How does an antibody grip a surface where acidic side chains lie right beside greasy ones? Carboxylates are costly to take out of water unless they find partners, while hydrocarbon prefers to be covered. That was the problem posed by this largely helical site on an antitermination protein from Enterobacterales. Every structure and outcome here was computed, with no affinity measurement behind it.

The target sequence was: MHDMYEVLDRWGAWAAADNSGVDWQPIAAGFKGLLPHGKKIRLQCDDDEGIMIDGCVARLYKYKPDEYELIIAHFVIGISLRSIAKRRRCSDGTIRKQLQTALGFINGVMYMLK

The starting antibody Fv was: VH: QVQLQESGPGLVKPSETLSLTCTVSGFSVDLSSWHWVRQAPGKGLEWLGVILPTRRTSYNTPFTSRLTISVDTSKNQFSLKLSSVTAADTAVYYCARLDYDYNMHWGQGTLVTVSS VL: EIVLTQSPDFQSVTPKEKVTITCRASQSVSNKLHWYQQKPDQSPKLLIKHATELLSGIPSRFSGSGSGTDFTLTINSLEAEDAATYYCQQRYRLPYTFGQGTKLEIK

Backbone model:
Amino acid sequence: MHDMYEVLDRWGAWAAADNSGVDWQPIAAGFKGLLPHGKKIRLQCDDDEGIMIDGCVARLYKYKPDEYELIIAHFVIGISLRSIAKRRRCSDGTIRKQLQTALGFINGVMYMLK
Amino acid sequence: QVQLQESGPGLVKPSETLSLTCTVSGFSVDLSSWHWVRQAPGKGLEWLGVILPTRRTSYNTPFTSRLTISVDTSKNQFSLKLSSVTAADTAVYYCARLDYDYNMHWGQGTLVTVSS
Amino acid sequence: EIVLTQSPDFQSVTPKEKVTITCRASQSVSNKLHWYQQKPDQSPKLLIKHATELLSGIPSRFSGSGSGTDFTLTINSLEAEDAATYYCQQRYRLPYTFGQGTKLEIK
Repeated sequence: MHDMYEVLDRWGAWAAADNSGVDWQPIAAGFKGLLPHGKKIRLQCDDDEGIMIDGCVARLYKYKPDEYELIIAHFVIGISLRSIAKRRRCSDGTIRKQLQTALGFINGVMYMLK
Repeated sequence: QVQLQESGPGLVKPSETLSLTCTVSGFSVDLSSWHWVRQAPGKGLEWLGVILPTRRTSYNTPFTSRLTISVDTSKNQFSLKLSSVTAADTAVYYCARLDYDYNMHWGQGTLVTVSS
Repeated sequence: EIVLTQSPDFQSVTPKEKVTITCRASQSVSNKLHWYQQKPDQSPKLLIKHATELLSGIPSRFSGSGSGTDFTLTINSLEAEDAATYYCQQRYRLPYTFGQGTKLEIK
């Protein structure tokens, strides 16, 4: 399946379980006081897929740090897109567009590195 | 084409640190996960650990206190250090890359003997 | 840690015969089971990834089957060059692990 949102959701659960090398503590500090929306049981990807996605997300950090922060805040920490938009003082639509751009970048990296 | 070449001393004294380097050509060391695997003479393969593009490491349980894997981007290399070695650490050591199509690419291997 | 147990440990086989090697995982690894061939003084060579996917350049006499916990490598008509040690590997969960190996010799 090539639904990138679902791919990152499973990766995010995997990363949150202390599997990722990503240091999200500075990002969590930037969103201090925001509660993740609802606790839900999230399916994790397996470790070889987690490692692969982790590398693609790390590449986003190098080139698009604001989009990287959005990916970590939403998929790993669990902060809603609306809460991120509120903190960044922009519309929900702006954040959703930025998310789609970030997902497209990650998908492109996966394709080019295979 | 991507090539992996292990290098380092073939002989290490007990209690000292075994240090190996894998030189990567044809691919950036920053863009993949990098693995070390060893094989004692006449024995099976033993996975030692991995370093991710994010520099997170994961080590096989027996080695968590003795093993360090690191990356040197300027030389396009990654390295293994195994401290406090004994004769049980005598093995052929392989470096390897897990690519984004889930293929594993291996170096040729280098024998390290731990002996006085 | 996921333990992989291969069977048999050793087998002496007549050329042209069918060879079956099994790998049993201590818990499900989905299809994340891979098969390697290693000849003396050589690096391991990946034959099959994801239980069934034959790599390019590997002879069609090799095949893999299974999922979950029970996996099989088959060599349909053994050739002399197939004398080697065969390993299964799981990459479902860290630490990655190998089976103990199966040595095939030509009779």

Numbering runs sequentially along each chain. I'll mark antibody residues VH or VL, so unmarked residues belong to the target. Each candidate was made from the baseline, the best design up to that point.

The first candidate was VH R56H + VH T57R + VH Y102F + VL Y96D. Originally, VH R56 hydrogen-bonded to the D18 backbone, VH T57 had no regular partner, VH Y102 lay against D48 and M52, and VL Y96 grazed D47, D48 and I51. Against the starting design, this variant won on predicted affinity and became the baseline. The pose shifted: VH H56 met W24, VH L52 gained W14 and D54, and VH F102 kept the tyrosine's partners. The new fit may have outweighed placing VL D96 near the like-charged D47, but no single mutation could take the credit.

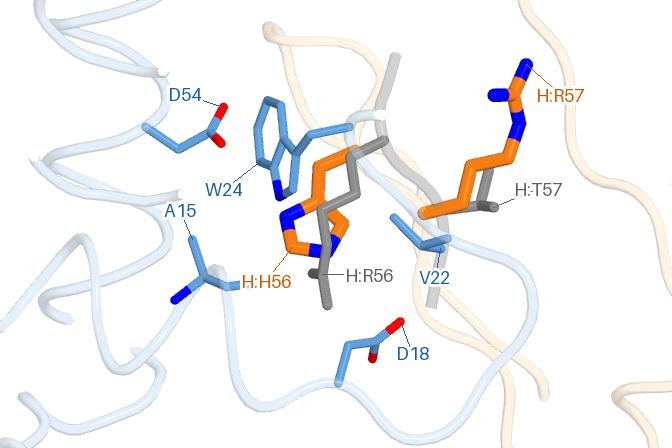
VH R56H + VH T57R near D18, W24 and D54, with the old binder laid onto the new pose, old side chains gray, new ones orange and target residues blue. Dashes in these pictures mark polar contacts in a single prediction; the discussion ignores those that don't recur across predictions.

Next came VH R57Y + VH L98M + VL H50R + VL R91K. VH R57 had brushed D18 and S20, VH L98 touched I51, and VL H50 and VL R91 held D48 by a hydrogen bond and a salt bridge. Modelled binding deteriorated versus the baseline. VH Y57 reached S20 and G21, but both those bonds to D48 vanished, perhaps costing more than a new bridge from VL K32 repaid.

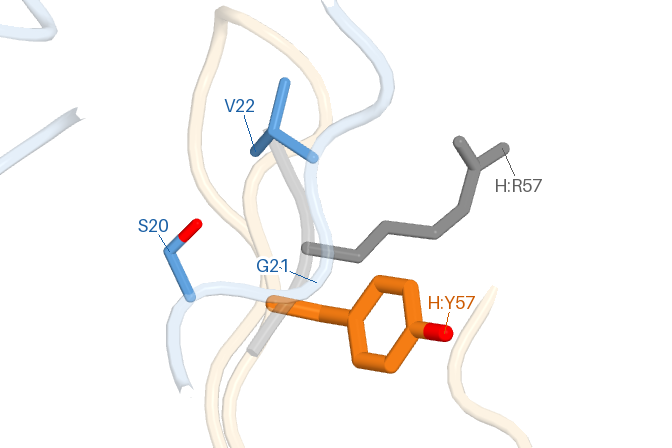
VH R57Y beside S20, G21 and V22.

In VH L52T + VH Y59D + VL H50A + VL D96P, the outgoing leucine had touched W14, I51 and D54, the tyrosine S20 and the histidine D48, while the aspartate sat near D47. Per the model, binding moved downward. VH T52 hydrogen-bonded to D54, but lost hydrophobic packing and the missing bond to D48 plausibly mattered more.

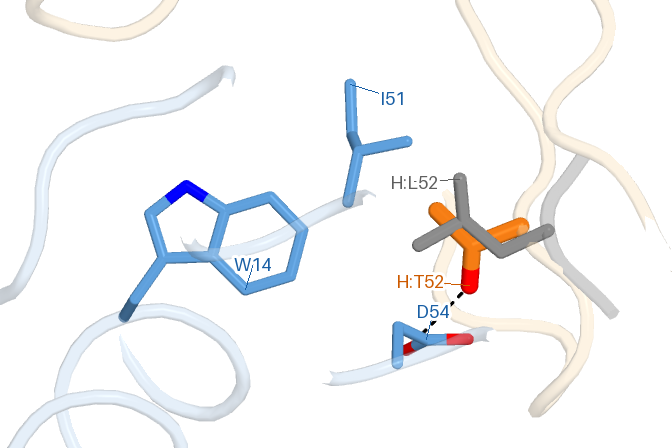
VH L52T among W14, I51 and D54.

VH S58F + VL K32H + VL R91Y + VL R93V replaced polar partners of D18, D46, D48 and Q44, respectively. The computation gave far weaker binding. No reliable pose emerged, so I can only suggest that removing three positive charges beside an acidic stretch was costly.

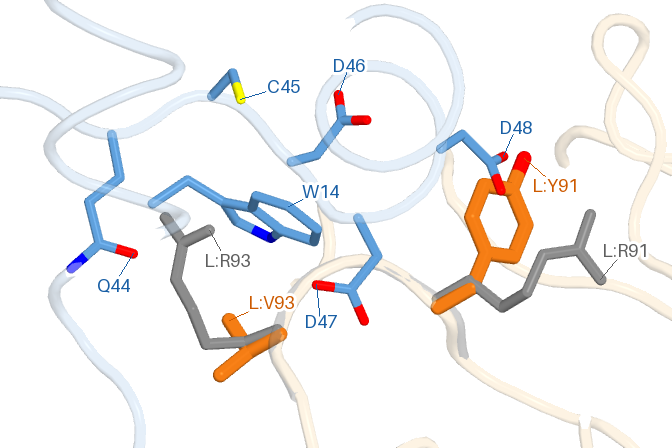
VL R93V + VL R91Y near W14 and Q44 through D48, with the variant laid onto the earlier pose.

VL R91Y alone exchanged the arginine that bridged to D48 and made backbone bonds with D47 and D48. Against the baseline, it lost heavily on predicted affinity. Its placement was uncertain, but this one mutation sufficed for a large loss, probably because a neutral ring could not replace the charge pairing.

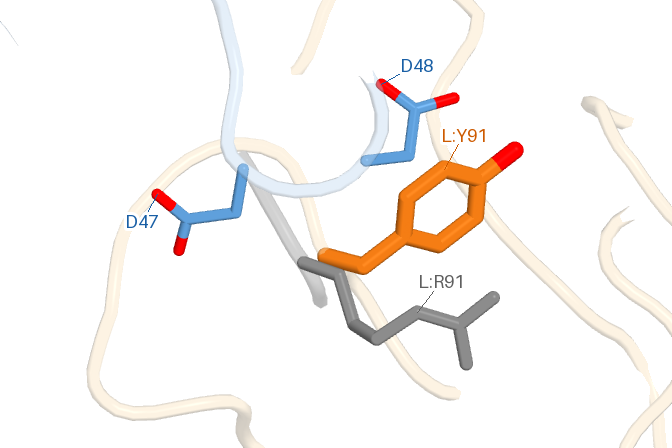
VL R91Y beside D47 and D48.

VH H56N + VH S58T + VH Y100P + VL L94V altered, in order, contacts with W24, with D18, with M52, G55, R59 and L113, and with W14 and D47. Predicted binding deteriorated sharply. There was no trustworthy structure to interpret, though proline may have both removed aromatic packing and distorted CDR-H3.

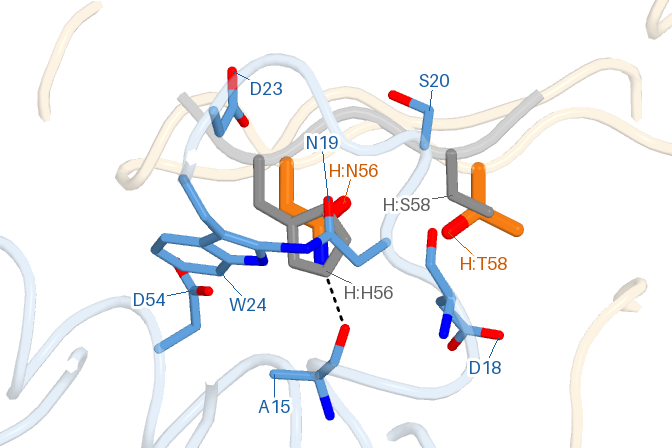
VH H56N + VH S58T near D18, D23 and W24.

VH S58E changed just the CDR-H2 serine that hydrogen-bonded to D18. Per the model, binding moved steeply downward. The pose was unresolved, but a longer, negative side chain would be expected to repel that aspartate.

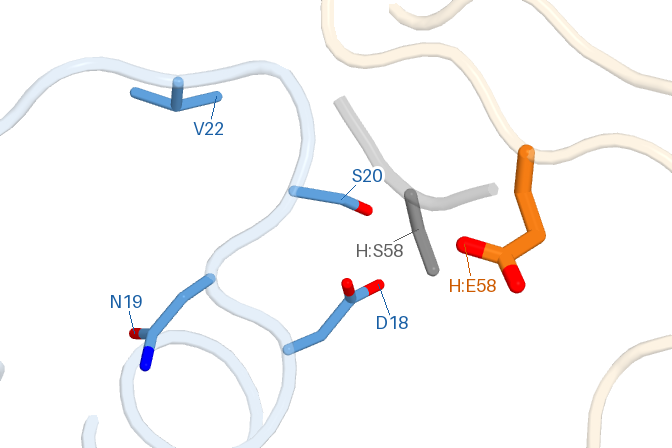
VH S58E beside D18, N19, S20 and V22.

VL L94W enlarged a CDR-L3 leucine resting on W14 and D47. The computed result was tighter binding, and this became the baseline. Tryptophan kept those contacts, reached D18 and I51, and added a hydrogen bond to D47. Its broad ring and polar NH apparently suited a patch that was both greasy and acidic.

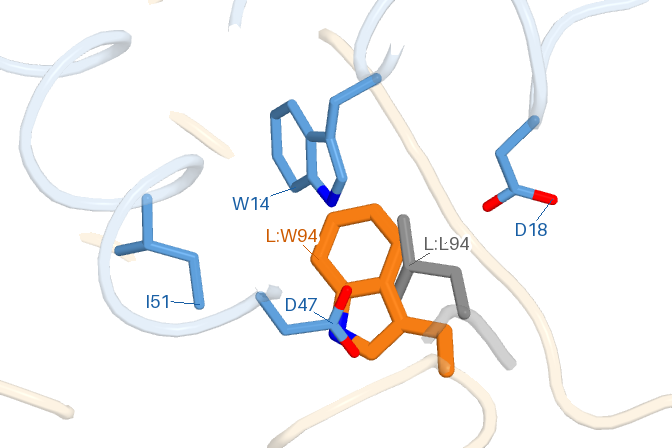
VL L94W among W14, D18, D47 and I51.

VH R57I replaced an arginine whose backbone now bonded to D23. The variant tied with the baseline on predicted affinity and was not kept. Isoleucine only skimmed D18 and S20, while VL H34 gained a bond to D48. Either the arginine contributed little, or small changes cancelled.

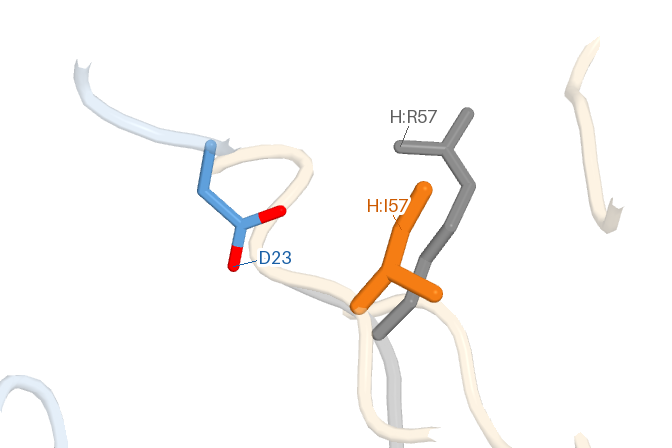
VH R57I beside D23.

VH L52K put a charge where the CDR-H2 leucine met W14, I51 and D54. Modelled binding deteriorated. Lysine touched the same residues, so its contacts alone did not explain the loss. Partly burying its charge may have cost more than the nearby aspartate returned.

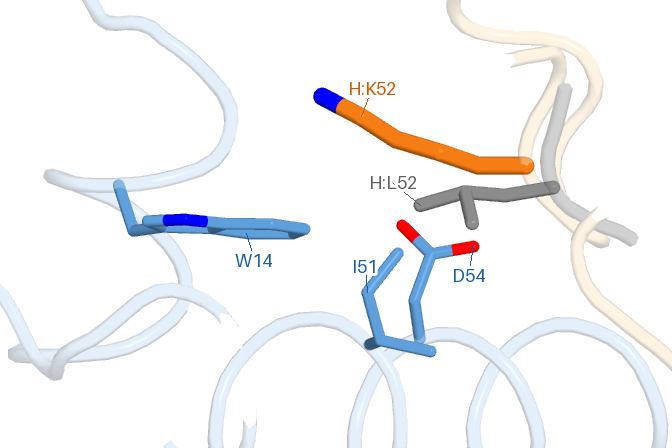
VH L52K among W14, I51 and D54.

VL W94V exchanged the ring spanning W14, D18, D47 and I51 for a small branched side chain. Per the model, binding moved downward. Only the backbone bond to D47 survived at this position, suggesting that valine was too short to reach the surface tryptophan had covered.

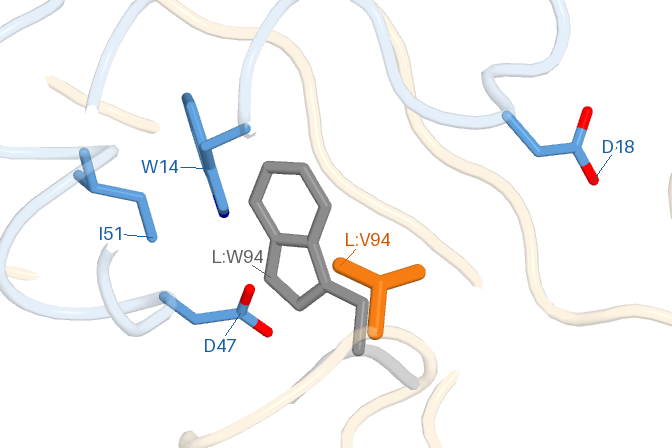
VL W94V with W14, D18, D47 and I51.

VH S33Y enlarged a CDR-H1 serine that scarcely reached I51. Computed binding was far weaker. Tyrosine lay against I51 and M52 and bonded to the I51 backbone, but the pose shifted, separating VH L31 from R59 and VH L52 from W14. Despite new contacts, the added bulk seemed to push the antibody out of a better fit.

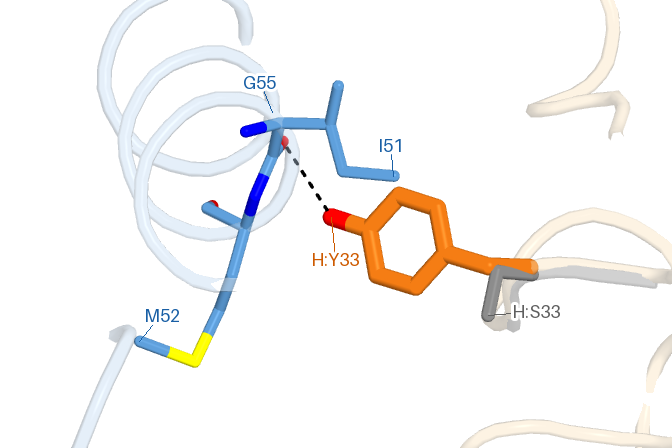
VH S33Y near I51, M52 and G55, with the old binder laid onto the new pose.

VH L52A trimmed the leucine lying across W14, I51 and D54. Against the baseline, it lost on predicted affinity. Alanine reached only I51, and VH S58 let go of D18. Together with the lysine result, this suggested that the position needed both size and hydrophobicity.

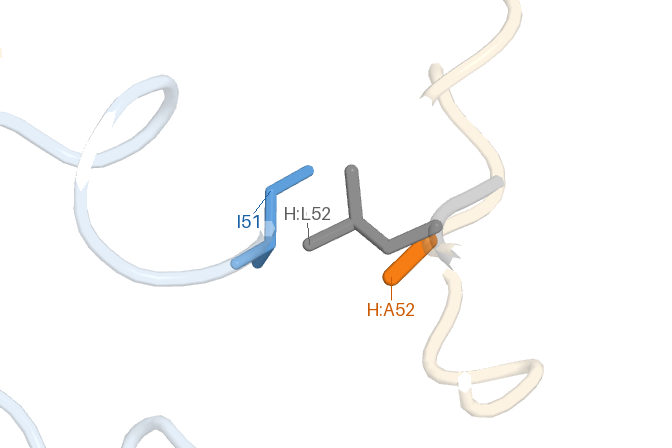
VH L52A beside I51, with the old binder laid onto the new pose.

VH L31D replaced a CDR-H1 leucine that leaned on R59 and bonded to it through the backbone. Predicted binding improved, and the mutation joined the baseline. Aspartate formed salt bridges with R59 and K62. Matching this basic corner of the site apparently outweighed contacts lost elsewhere with I51 and D48.

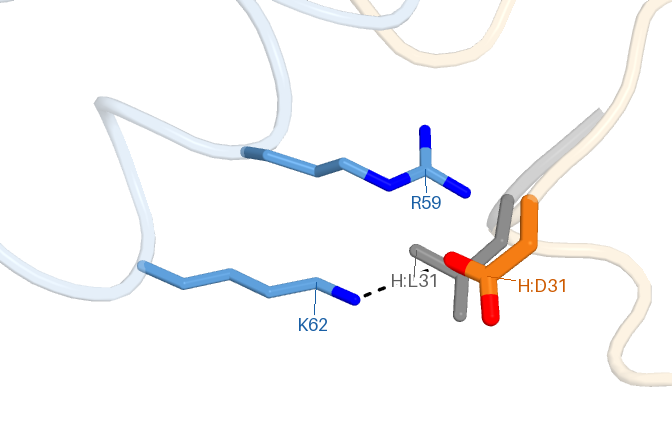
VH L31D beside R59 and K62.

Then came VH T54S + VH H56R + VH Y100F + VL R93G. The threonine had touched D54 and A58; the histidine W14, A15, D23 and W24; the tyrosine I51, M52, G55 and L113; and the arginine Q44, C45 and D47. Per the model, binding moved far downward. VH R56 found S20 and V22 but lost D23, VH S54 kept only hydrogen bonds, VH F100 lost I51, and VL G93 released Q44 and C45. Any of these losses could have contributed.

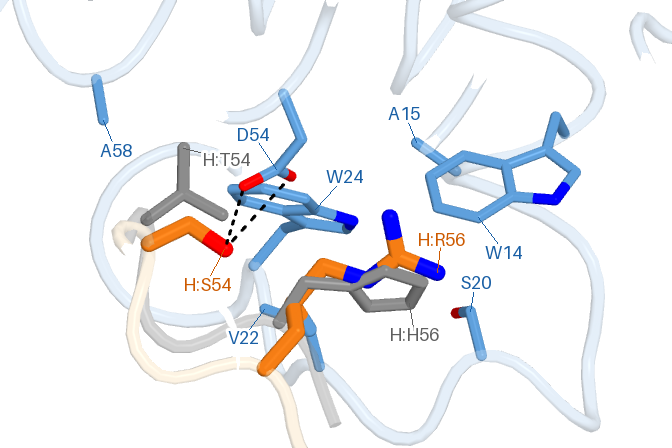
VH H56R + VH T54S near W14, S20, W24, D54 and A58.

VH Y100G + VH F102G + VL R91Y + VL D96S removed both CDR-H3 rings around M52, the arginine bridging to D48 and the aspartate near D47. The computation gave far weaker binding. No dependable pose was found, and since VL R91Y had been damaging alone, the share due to the rings was unclear.

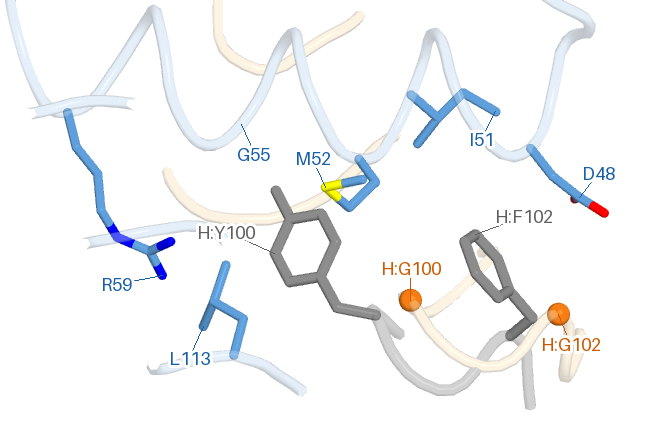
VH Y100G + VH F102G near D48, I51, M52 and L113.

VH F102A removed only the ring lying on D48 and M52. Against the baseline, it lost heavily on predicted affinity. Alanine hardly reached D48 and no longer touched M52, which suggested that this ring's packing was a major support of the interface.

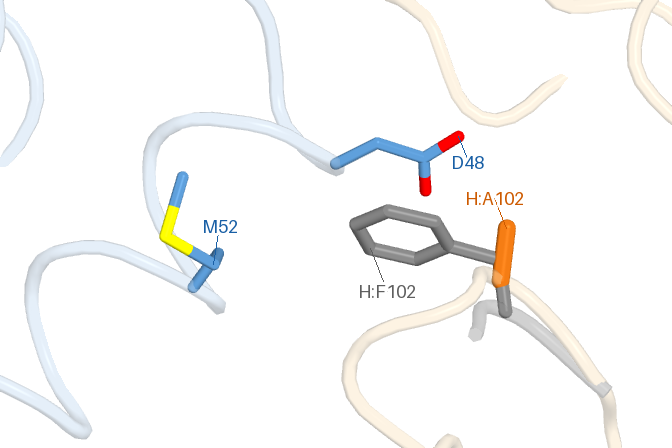
VH F102A beside D48 and M52.

The best design overall therefore carried VH L31D + VH R56H + VH T57R + VH Y102F + VL L94W + VL Y96D. It was predicted to bind far better than the start, with a confidently modelled interface.

Its sequence was: VH: QVQLQESGPGLVKPSETLSLTCTVSGFSVDDSSWHWVRQAPGKGLEWLGVILPTRHRSYNTPFTSRLTISVDTSKNQFSLKLSSVTAADTAVYYCARLDYDFNMHWGQGTLVTVSS VL: EIVLTQSPDFQSVTPKEKVTITCRASQSVSNKLHWYQQKPDQSPKLLIKHATELLSGIPSRFSGSGSGTDFTLTINSLEAEDAATYYCQQRYRWPDTFGQGTKLEIK

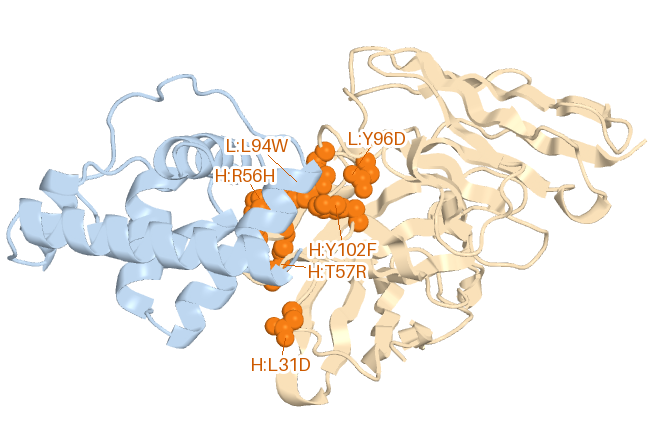
The whole final complex, with the target pale blue, the binder pale orange and side chains that differ from the start as orange spheres.

So what did this target want? The predictions favored charge matched patch by patch: an acid at VH 31 facing R59 and K62, and arginine at VL 91 facing D48. VL K32 on D46 and VL R93 on Q44 extended that polar network, though neither was varied alone. Over W14, I51 and M52, they favored substantial hydrophobic side chains: leucine at VH 52, tryptophan at VL 94 and an aromatic ring at VH 102, with less direct support for tyrosine at VH 100. Serine suited VH 33 and VH 58, while VH 57 accepted either arginine or isoleucine.

The predictions argued against an acid facing D18, a lysine at VH 52, a bulky ring at VH 33, a tyrosine at VL 91, and trimming the side chains that covered the greasy part of the site.